Our target is a carrier domain-containing protein from Pseudomonadota, possibly just one domain of it. Here is its sequence: MNANQISQIAASVLYLDDVSAIDTGKSLFKEYGMSSLDFVDFTYELKAAANKEFDPDQLWPINTMMNNPSFYAAGAWTDEGRAELVRLFDGHASVPTAPGAEELYALFSVGYVEHRLRAL

And here is the antibody Fv we start from: VH: QVQLVESGPGRVKPSQTLSLTCTVSGDSLAKQPAAYNWIRQPAGKELEWIGRIFDSGLTDYNPSLKSRVTISVDRSKNEFSLTLNSVTAADTAVYFCGRRVKNSIVDYWGQGTLVTVSS VL: AIQMTQSPSTLSASVGDRVTITCRASQDVYNILAWYQQKPGKAPKLLIYDASSLASGVPTRFSGSGSGTEFTLTISSLQPDDFASYYCQQLYDGYTFGRGTKVEIK

Here is the predicted structure of the unmutated complex.
């Protein structure tokens, strides 16, 4: 799937009249106010359009990674966890040195989704 | 306030097509971009999501029903519809239509309509 | 598909009682869970979304808790208007409902 197709789905589930309002580099969570329910709707529509099987946690694995003590412990990313974050965003975005959840959620863009869907 | 009313035949013969229309009326919220859902409830059983359509025309359907279901919307008439092909007695249920608008977490639902599949 | 196991199926209670209904998911659904109230012959009404967030216009005697696979709907002091059926729904993947809990007058 290309960025234009992903943007059309994003605009649909975010109830936007004009797909041109989607900046493929801006966060769907932060800049466009995607709620948890919108995200689930978005994931469901992406699965249908891409004809692929994955769940919402595979599209955006940050919460699962933060619940894995090998990746995230004592309120901080481990070296292994940061390496996994770098792999997740490799070829798309730079990962902050010690990212908080809000900084990571800022990376959930149409561009990220296009990148992630190639690995799924 | 926004109101939804289901309409269609109360009885459908086995192997035929069930067709329902939901009419949306009310204040300015009826004109906002929305998503439209159909759910059903067989007597004494759980609610089942049938599918949805967004105003963009984007659709998705419950996988168990997908081969038989079509949902469409006509914004010029403030209507959306459900078509379910090849019905059996298992499709006897109360059918509810629902609408969710931008920035709303709550769907507006109709009162439901009973459809009985019988000879 | 994610299955939702809801208990009890029927609950008898008096006005003023604290009522607790549970819902178990067959796999982790995080907090992507809703609770609905349904009265006979009426459409379901959303009570709780995101496991614990109260929907607009819903009385504060309703509350939700839980995450992952175990969820609870609580009515702190049952009122006459609360005799109804209650359903959980996961929206994490594939939208499935529990079988419901009917709350009846004792």
């Amino acid at each position: 799937m290309n960025a234009n197709q992903i943007s059309q789905i994003a605009a649909s589930v975010l109830y936007l009249d004009d797909v041109s309002a989607i900046d493929t580099g801006k966060s769907l969570f932060k800049e466009y106010g995607m709620s948890s329910l919108d995200f689930v709707d978005f994931t469901y529509e992406l699965k249908a359009a891409a004809n692929k099987e994955f769940d919402p946690d595979q599209l955006w694995p940050i919460n699962t990674m933060m619940n894995n003590p090998s990746f995230y412990a004592a309120g901080a990313w481990t070296d292994e966890g940061r390496a996994e974050l770098v792999r997740l965003f490799d070829g798309h975005a730079s990962v902050p040195t010690a990212p908080g959840a809000e900084e990571l959620y800022a990376l959930f863009s149409v561009g990220y989704v296009e990148h992630r869907l190639r690995a799924l | 306030q926004v109101q939804l009313v289901e309409s269609g035949p109360g009885r459908v013969k086995p192997s035929q097509t069930l067709s329902l229309t939901c009419t949306v009326s009310g204040d300015s919220l009826a004109k906002q971009p929305a998503a439209y859902n159909w759910i059903r409830q067989p007597a004494g059983k759980e609610l089942e999501w049938i599918g949805r359509i967004f105003d963009s025309g984007l659709t998705d359907y419950n996988p168990s029903l997908k081969s038989r279901v079509t949902i469409s919307v006509d914004r010029s008439k403030n209507e959306f519809s459900l078509t379910l092909n090849s019905v059996t007695a298992a499709d006897t249920a109360v059918y509810f239509c629902g609408r969710r608008v931008k920035n709303s977490i709550v769907d507006y639902w109709g009162q439901g309509t009973l459809v009985t599949v019988s000879s | 598909a994610i299955q939702m196991t809801q208990s009890p199926s029927t609950l008898s209670a008096s006005v003023g009682d604290r009522v607790t209904i549970t819902c178990r998911a067959s796999q982790d659904v995080y907090n992507i869970l809703a609770w609905y109230q349904q009265k006979p012959g009426k459409a379901p009404k959303l009570l709780i979304y995101d496991a614990s967030s109260l929907a607009s216009g819903v009385p504060t005697r309703f509350s939700g808790s839980g995450s992952g696979t175990e969820f609870t709907l609580t009515i702190s002091s049952l009122q006459p208007d609360d005799f109804a059926s209650y359903y959980c729904q996961q929206l994490y993947d594939g939208y499935t409902f529990g079988r419901g809990t009917k709350v009846e007058i004792k």

Everything we say about binding comes from computed structures and outcomes, with nothing measured. Residues are numbered sequentially along each chain, and those marked heavy or light belong to the antibody.

The site is mostly helical. On one side, the target's Ser12, Val13 and loop residue Tyr15 meet heavy Phe54 and its neighbors. On the other, the target's Leu37 lies against heavy Arg100 and light Leu91. Acidic residues run through the site, including Asp38, Asp41 and Glu45. Each design makes replacements in the best one so far, which we call the baseline.

## Design 1: heavy 101, 104 and 107

We begin in CDR-H3, changing heavy Val101 to Thr, Ser104 to Thr and Asp107 to Ser. Val101 grazes the target's Tyr15, and the others make no lasting contact.

After these replacements, the predicted affinity is higher, so all three enter the baseline. None of the new residues holds a steady contact, and heavy Arg52 loses its packing on the target's Asp41. Shedding a negative charge may suit an acidic site, but this design cannot apportion credit.

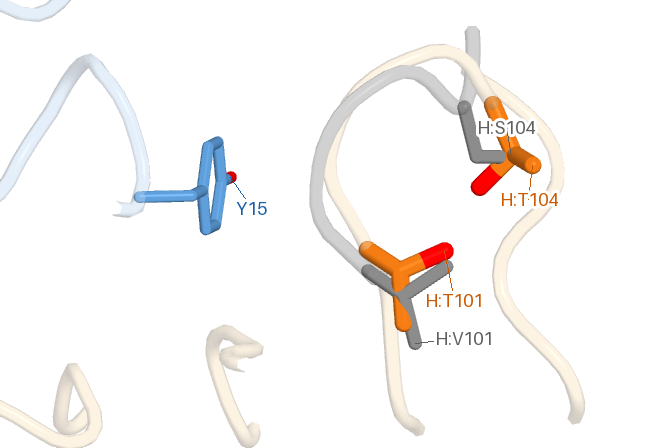
Heavy Val101 to Thr and Ser104 to Thr near Tyr15, with old side chains gray, new ones orange and target residues blue. Throughout, dashed lines are the polar contacts of just the one model drawn; the text goes by what most predictions agree on, which may be fewer bonds.

## Design 2: heavy 29

Next comes heavy Leu29 to Ser, in CDR-H1, where the leucine has no steady contact with the target.

It would seem that this leaves predicted affinity higher, and we carry it forward. The serine makes no contact either. Elsewhere, light Ile32 settles against the target's Ser36, and light Asp93 is no longer close to the like-charged target Asp55. The benefit is presumably indirect, perhaps a small shift in how the antibody sits.

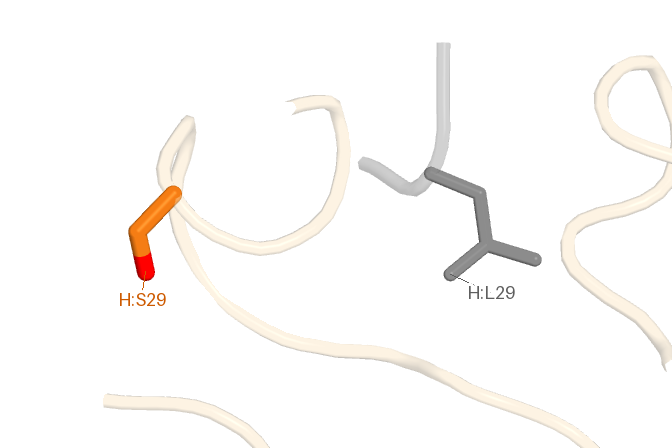
Heavy Leu29 to Ser, with the old binder laid onto the new pose and no target residue close enough to draw.

## Design 3: heavy 56 and 58, light 30

Now we change heavy Ser56 to Arg, heavy Leu58 to Tyr and light Tyr30 to Ala. On the target, Ser56 hydrogen-bonds to Ser12, Leu58 rests on Ser12 and Glu45, and Tyr30 hydrogen-bonds to Asp57.

The computed call on this trio: worse. The baseline stands. The arginine packs on the target's Ala11 and Ser12 and hydrogen-bonds to Gln8 and the Asp17 backbone, while the tyrosine lies on Gln8, Ile9 and Ser12. Light Ala30 reaches nothing. The new contacts apparently fail to repay the lost ones, though we cannot blame any single replacement.

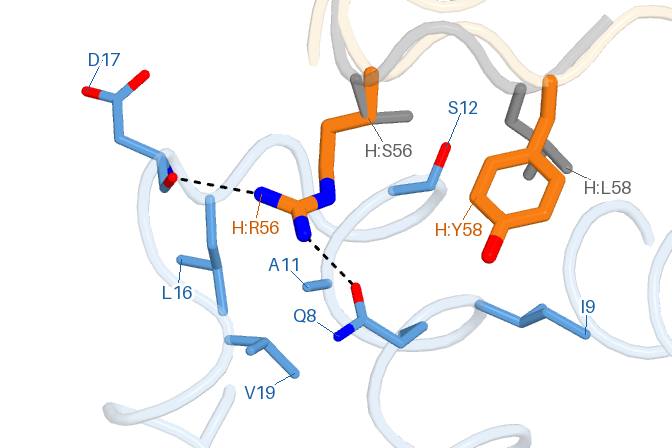
Heavy Ser56 to Arg and Leu58 to Tyr, with target residues including Gln8, Ile9, Ser12 and Asp17.

## Design 4: heavy 101

Here we take heavy Thr101 to Val, the starting residue. In the baseline, the threonine just brushes the target's Tyr15.

After this replacement, the binder is predicted to hold on more loosely than the baseline does, so threonine stays. Valine brushes Tyr15 too, and light Asp93 is again near the target's Asp55. Since the side chains are similar in size, the hydroxyl may help shape the loop. Thr101 thus appears to contribute in its own right.

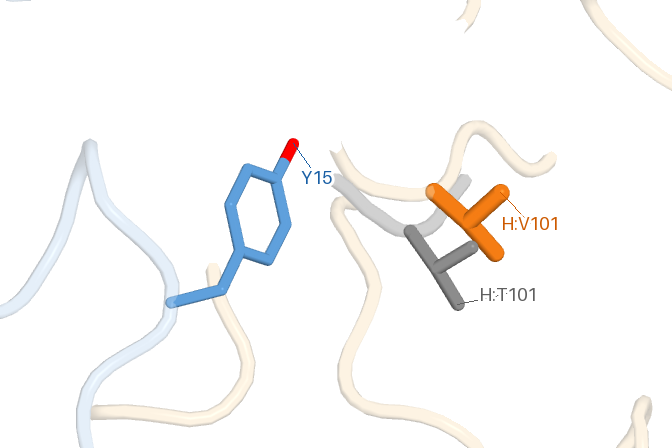
Heavy Thr101 to Val beside the target's Tyr15.

## Design 5: heavy 56

Consider heavy Ser56 to Ala on its own. This CDR-H2 serine packs against the target's Ser12 and hydrogen-bonds to it.

Here's the takeaway: predicted binding deteriorates, and we keep the serine. Alanine preserves the packing but has no hydroxyl to offer, which suggests that the hydrogen bond matters.

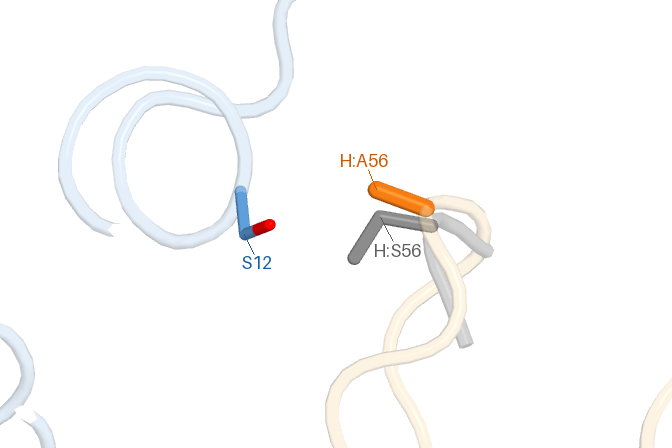
Heavy Ser56 to Ala beside the target's Ser12.

## Design 6: heavy 35

We turn to heavy Ala35 to Asn, in CDR-H1. The alanine's methyl group sits against the target's Tyr15.

After this replacement, the modelled affinity is lower, and alanine stays. Asparagine only skims the target's Tyr15 and Asp41. Heavy Phe54 moves from Ser12 and Val13 toward Asp41, Tyr44 and Glu45, and heavy Arg52 loses its salt bridge to Glu45. The larger side chain probably unsettles a close fit.

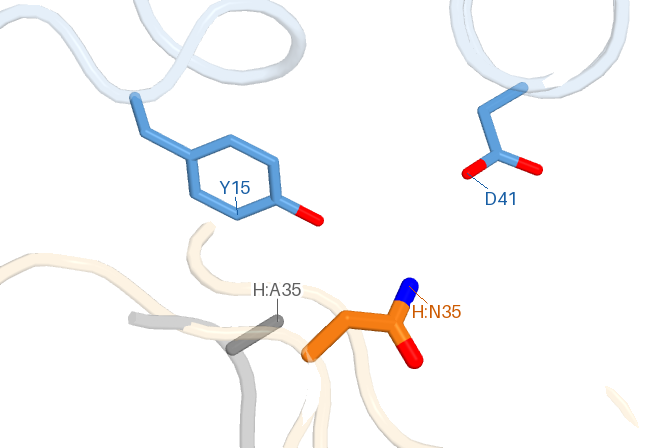
Heavy Ala35 to Asn with the target's Tyr15 and Asp41.

## Design 7: heavy 60

The replacement here is heavy Asp60 to Arg, in CDR-H2. The aspartate lies against the target's Tyr44, close to its Glu45.

It would seem that arginine leaves predicted affinity higher, and it joins the baseline. It still packs on Tyr44 but forms no salt bridge, so relief of the repulsion with Glu45 is the likeliest reason. Heavy Pro33 gains contact with the target's Asp17, and heavy Phe54 with Asp41. Meanwhile, heavy Ser56 and Leu58 stop packing on Ser12, and light Asp93 loses its salt bridge to the target's Lys47.

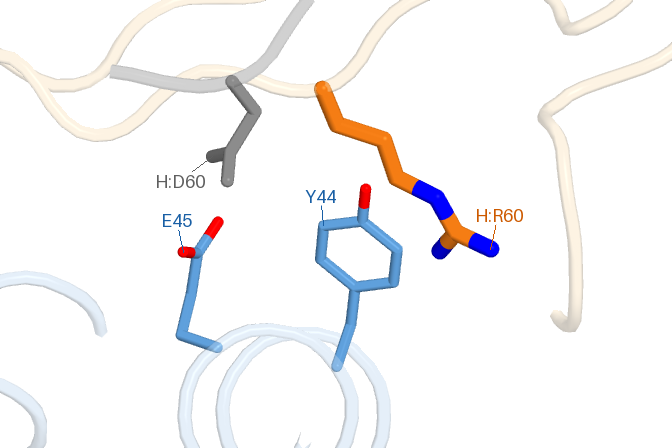
Heavy Asp60 to Arg with the target's Tyr44 and Glu45.

## Design 8: heavy 105

Back in CDR-H3, we try heavy Ile105 to Leu. The isoleucine makes only glancing contact with the target's Leu37.

The computed call: no real difference, so the baseline is unchanged. Leucine has no steady contact, and light Ile32 also slips off Leu37. This position seems too peripheral for a change in branching to matter.

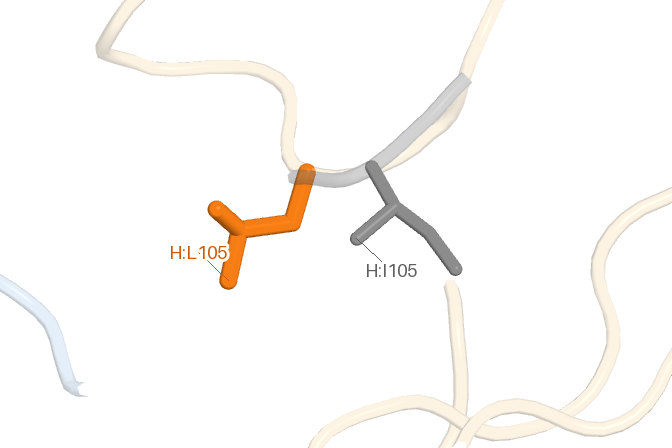
Heavy Ile105 to Leu, with the old binder laid onto the new pose and no target residue near enough to show.

## Design 9: heavy 52

Now for heavy Arg52 to Thr, in CDR-H2. The arginine forms salt bridges with the target's Asp41 and Glu45.

After this replacement, the binder is expected to grip more loosely than the baseline, and we retain the arginine. Threonine, short and uncharged, makes no lasting contact. Heavy Arg60 picks up a salt bridge to Asp41, and heavy Leu58 returns to the target's Ser12, but these apparently cannot replace a positive charge placed between the acids.

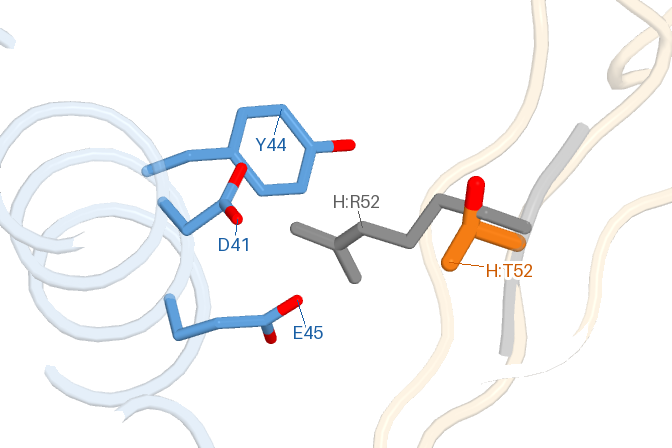
Heavy Arg52 to Thr with the target's Asp41, Tyr44 and Glu45.

## Design 10: light 32

In CDR-L1 we change light Ile32 to Leu. The isoleucine nestles against the target's Ser36, Leu37 and Val40.

The takeaway for this one: predicted binding holds steady, and we stay with isoleucine. Leucine covers the same residues, so this largely hydrophobic patch seems content with either shape.

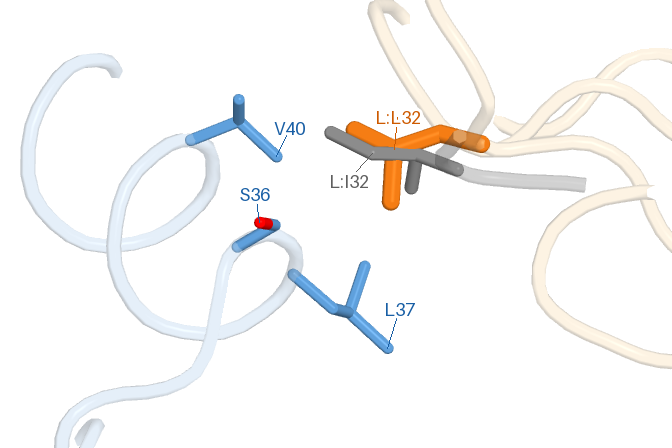
Light Ile32 to Leu with the target's Ser36, Leu37 and Val40.

## Design 11: light 95

Next is light Tyr95 to Trp, in CDR-L3. The tyrosine hydrogen-bonds to the target's Asp41.

After this replacement, the predicted affinity is about the same, and it is not carried forward. Tryptophan finds no steady partner, and light Ile32 loses touch with the target's Leu37 and Val40. The hydrogen bond looks dispensable, perhaps because heavy-chain arginines already engage Asp41.

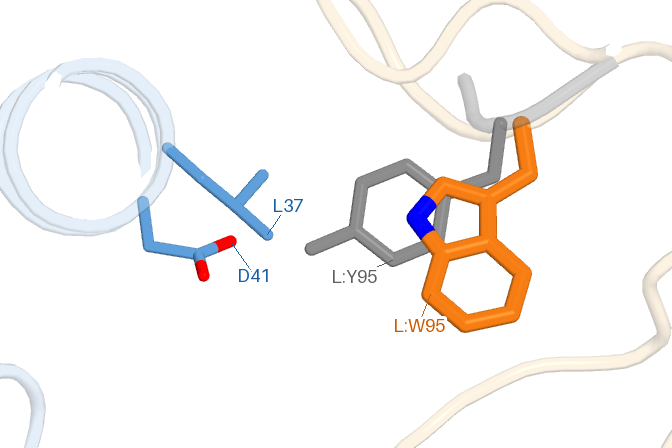
Light Tyr95 to Trp with the target's Leu37 and Asp41.

## Design 12: light 91

In the same loop, we take light Leu91 to Tyr. The leucine rests on the target's Leu37.

It would seem that tyrosine leaves modelled affinity where it was, so leucine remains. The ring also packs on Leu37. New hydrogen bonds link heavy Lys102 to the backbone of the target's Tyr32, and light Asp50 to its Ser36. But light Ile32, Tyr92 and Tyr95 lose their respective contacts with Leu37, Val40 and Asp41. Gains and losses may simply cancel.

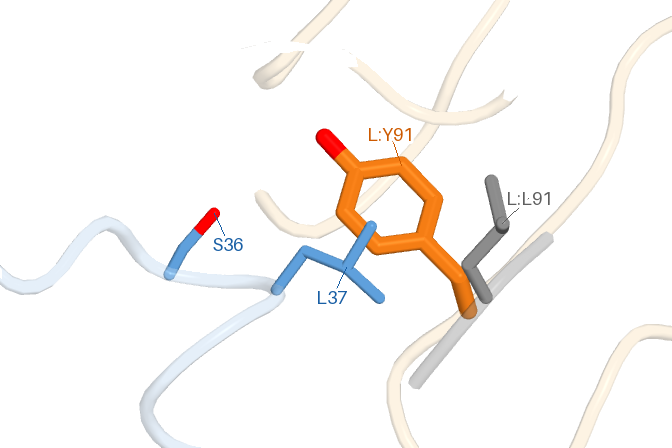
Light Leu91 to Tyr with the target's Ser36 and Leu37.

## Design 13: heavy 58

We return to CDR-H2 for heavy Leu58 to Trp. In this baseline, the leucine packs on the target's Glu45.

The computed call: worse, and leucine stays. Tryptophan keeps Glu45 and spreads onto the target's Gln8, Ile9 and Ser12, while heavy Phe54 comes off Ser12. A bulky ring here may disturb its neighbor's fit, which would be consistent with the tyrosine in design 3.

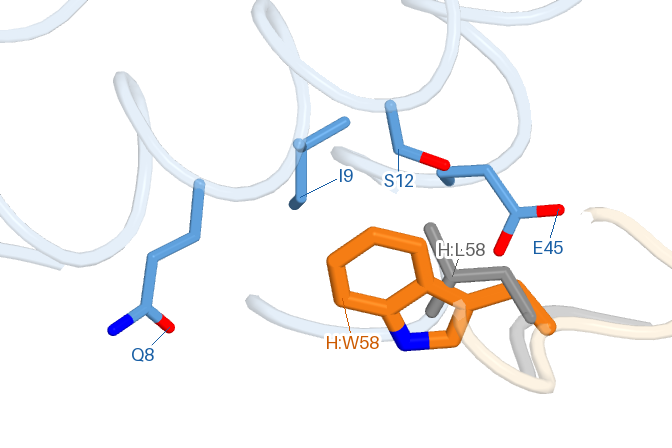
Heavy Leu58 to Trp with the target's Gln8, Ile9, Ser12 and Glu45.

## Design 14: heavy 35 and 102, light 95

This design combines heavy Ala35 to Ser, heavy Lys102 to His and light Tyr95 to Thr. Ala35 and Lys102 both touch the target's Tyr15. The lysine also hydrogen-bonds to the target's Gly33 backbone and pairs with its Asp38, while Tyr95 hydrogen-bonds to its Asp41.

After these replacements, the binder is predicted to hold on about as tightly as the baseline, which we keep. Serine adds a hydrogen bond to Tyr15. Histidine packs on the target's Leu14 and Tyr15 and hydrogen-bonds to Asp38, which gains a salt bridge from heavy Arg100. Threonine makes no steady contact. The combination seems tolerated, though individual effects could offset one another.

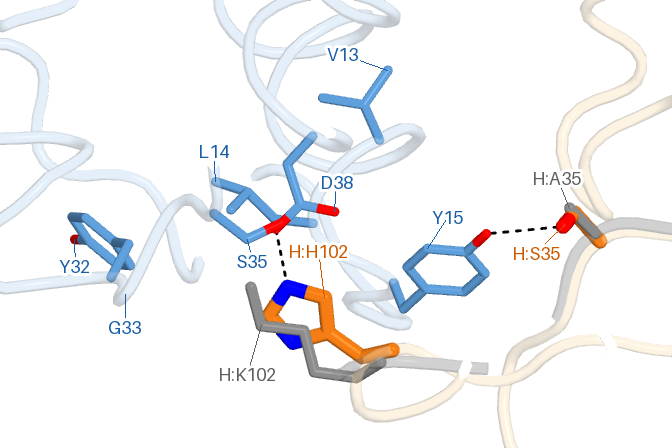
Heavy Lys102 to His and Ala35 to Ser, with target residues including Leu14, Tyr15, Gly33 and Asp38.

## Design 15: heavy 60

Now we try heavy Arg60 to Tyr. The arginine lies against the target's Tyr44.

Here's the takeaway: predicted binding holds steady, and arginine remains. Tyrosine packs on Tyr44 as well. Since a neutral residue does about equally well, the gain in design 7 probably comes from losing the aspartate more than from adding a positive charge.

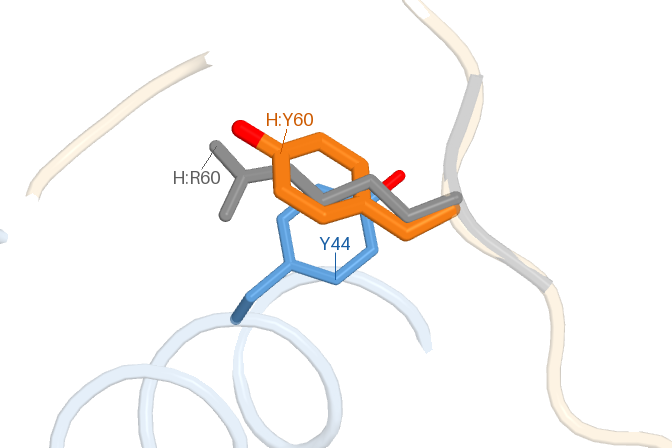
Heavy Arg60 to Tyr beside the target's Tyr44.

## Design 16: heavy 35, 56 and 60

Here we combine heavy Ala35 to Phe, Ser56 to Leu and Arg60 to Tyr. The old residues meet the target's Tyr15, Ser12 and Tyr44, respectively.

After these replacements, the predicted affinity is far lower, and the baseline stands. The antibody has no reliable modelled placement, so we cannot describe new contacts. Tyrosine at 60 is tolerated alone, which casts suspicion on the other two. Phenylalanine may overfill the space beside Tyr15, and leucine lacks the hydroxyl that bonds to Ser12.

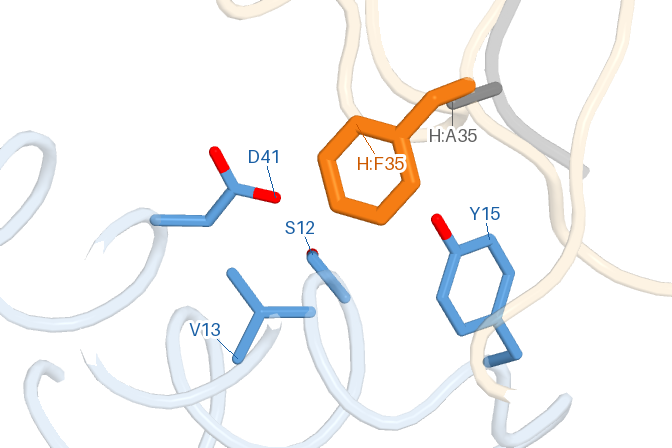
Heavy Ala35 to Phe, with the variant laid onto the earlier pose beside the target's Ser12, Val13, Tyr15 and Asp41.

## Design 17: heavy 34

In CDR-H1, we change heavy Ala34 to Lys. The alanine only grazes the target's Tyr15.

It would seem that lysine leaves predicted affinity lower, so alanine stays. Lysine likewise grazes Tyr15. Heavy Arg100 gains a salt bridge to the target's Asp38, but heavy Pro33, Phe54 and Lys102 lose their packing on Asp17, Ser12 and Tyr15, respectively. The long side chain probably disturbs its neighbors without finding an acid of its own.

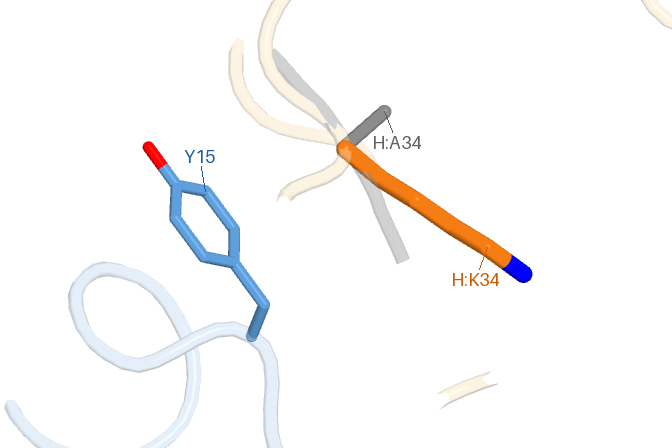
Heavy Ala34 to Lys beside the target's Tyr15.

## What this target wants

The best overall is design 7, predicted to bind far better than the start, with a confidently modelled interface. It carries heavy Leu29 to Ser, Asp60 to Arg, Val101 to Thr, Ser104 to Thr and Asp107 to Ser.

Here is its sequence: VH: QVQLVESGPGRVKPSQTLSLTCTVSGDSSAKQPAAYNWIRQPAGKELEWIGRIFDSGLTRYNPSLKSRVTISVDRSKNEFSLTLNSVTAADTAVYFCGRRTKNTIVSYWGQGTLVTVSS VL: AIQMTQSPSTLSASVGDRVTITCRASQDVYNILAWYQQKPGKAPKLLIYDASSLASGVPTRFSGSGSGTEFTLTISSLQPDDFASYYCQQLYDGYTFGRGTKVEIK

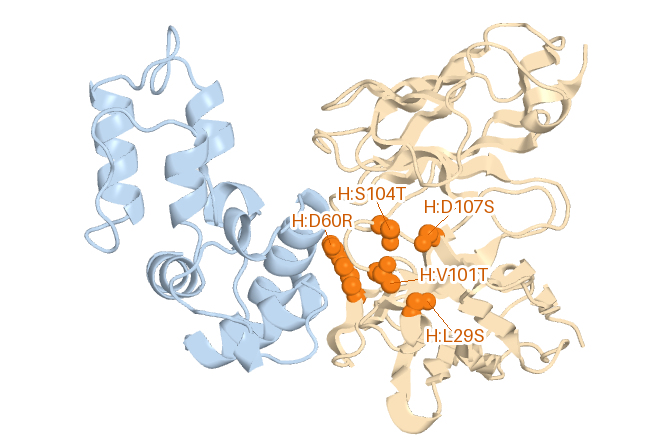
The whole final complex, with the target pale blue, the binder pale orange and side chains that differ from the start as orange spheres.

The predictions favor positive charge placed directly against the target's acids. Heavy Arg52 pairs with Asp41 and Glu45, supported by heavy Arg100 at Asp41 and heavy Lys102 at Asp38. At heavy 60, arginine or tyrosine can lie on the target's Tyr44.

Around the target's Ser12, Val13 and Tyr15, they favor a close fit: heavy Pro33 and Phe54 for packing, small residues at heavy 34 and 35, a serine hydroxyl at heavy 56 and leucine at heavy 58. Serine at heavy 29 and threonine at heavy 101 appear to help indirectly.

The light chain has more latitude. Isoleucine or leucine at light 32, and leucine or tyrosine at light 91, suit the patch around the target's Leu37, and the hydrogen bond from light 95 appears optional.

What the predictions tell us to avoid is an acid facing the target's Glu45, the loss of heavy Arg52 or the heavy Ser56 hydroxyl, and bulk at heavy 34, 35 or 58, even when it brings new contacts.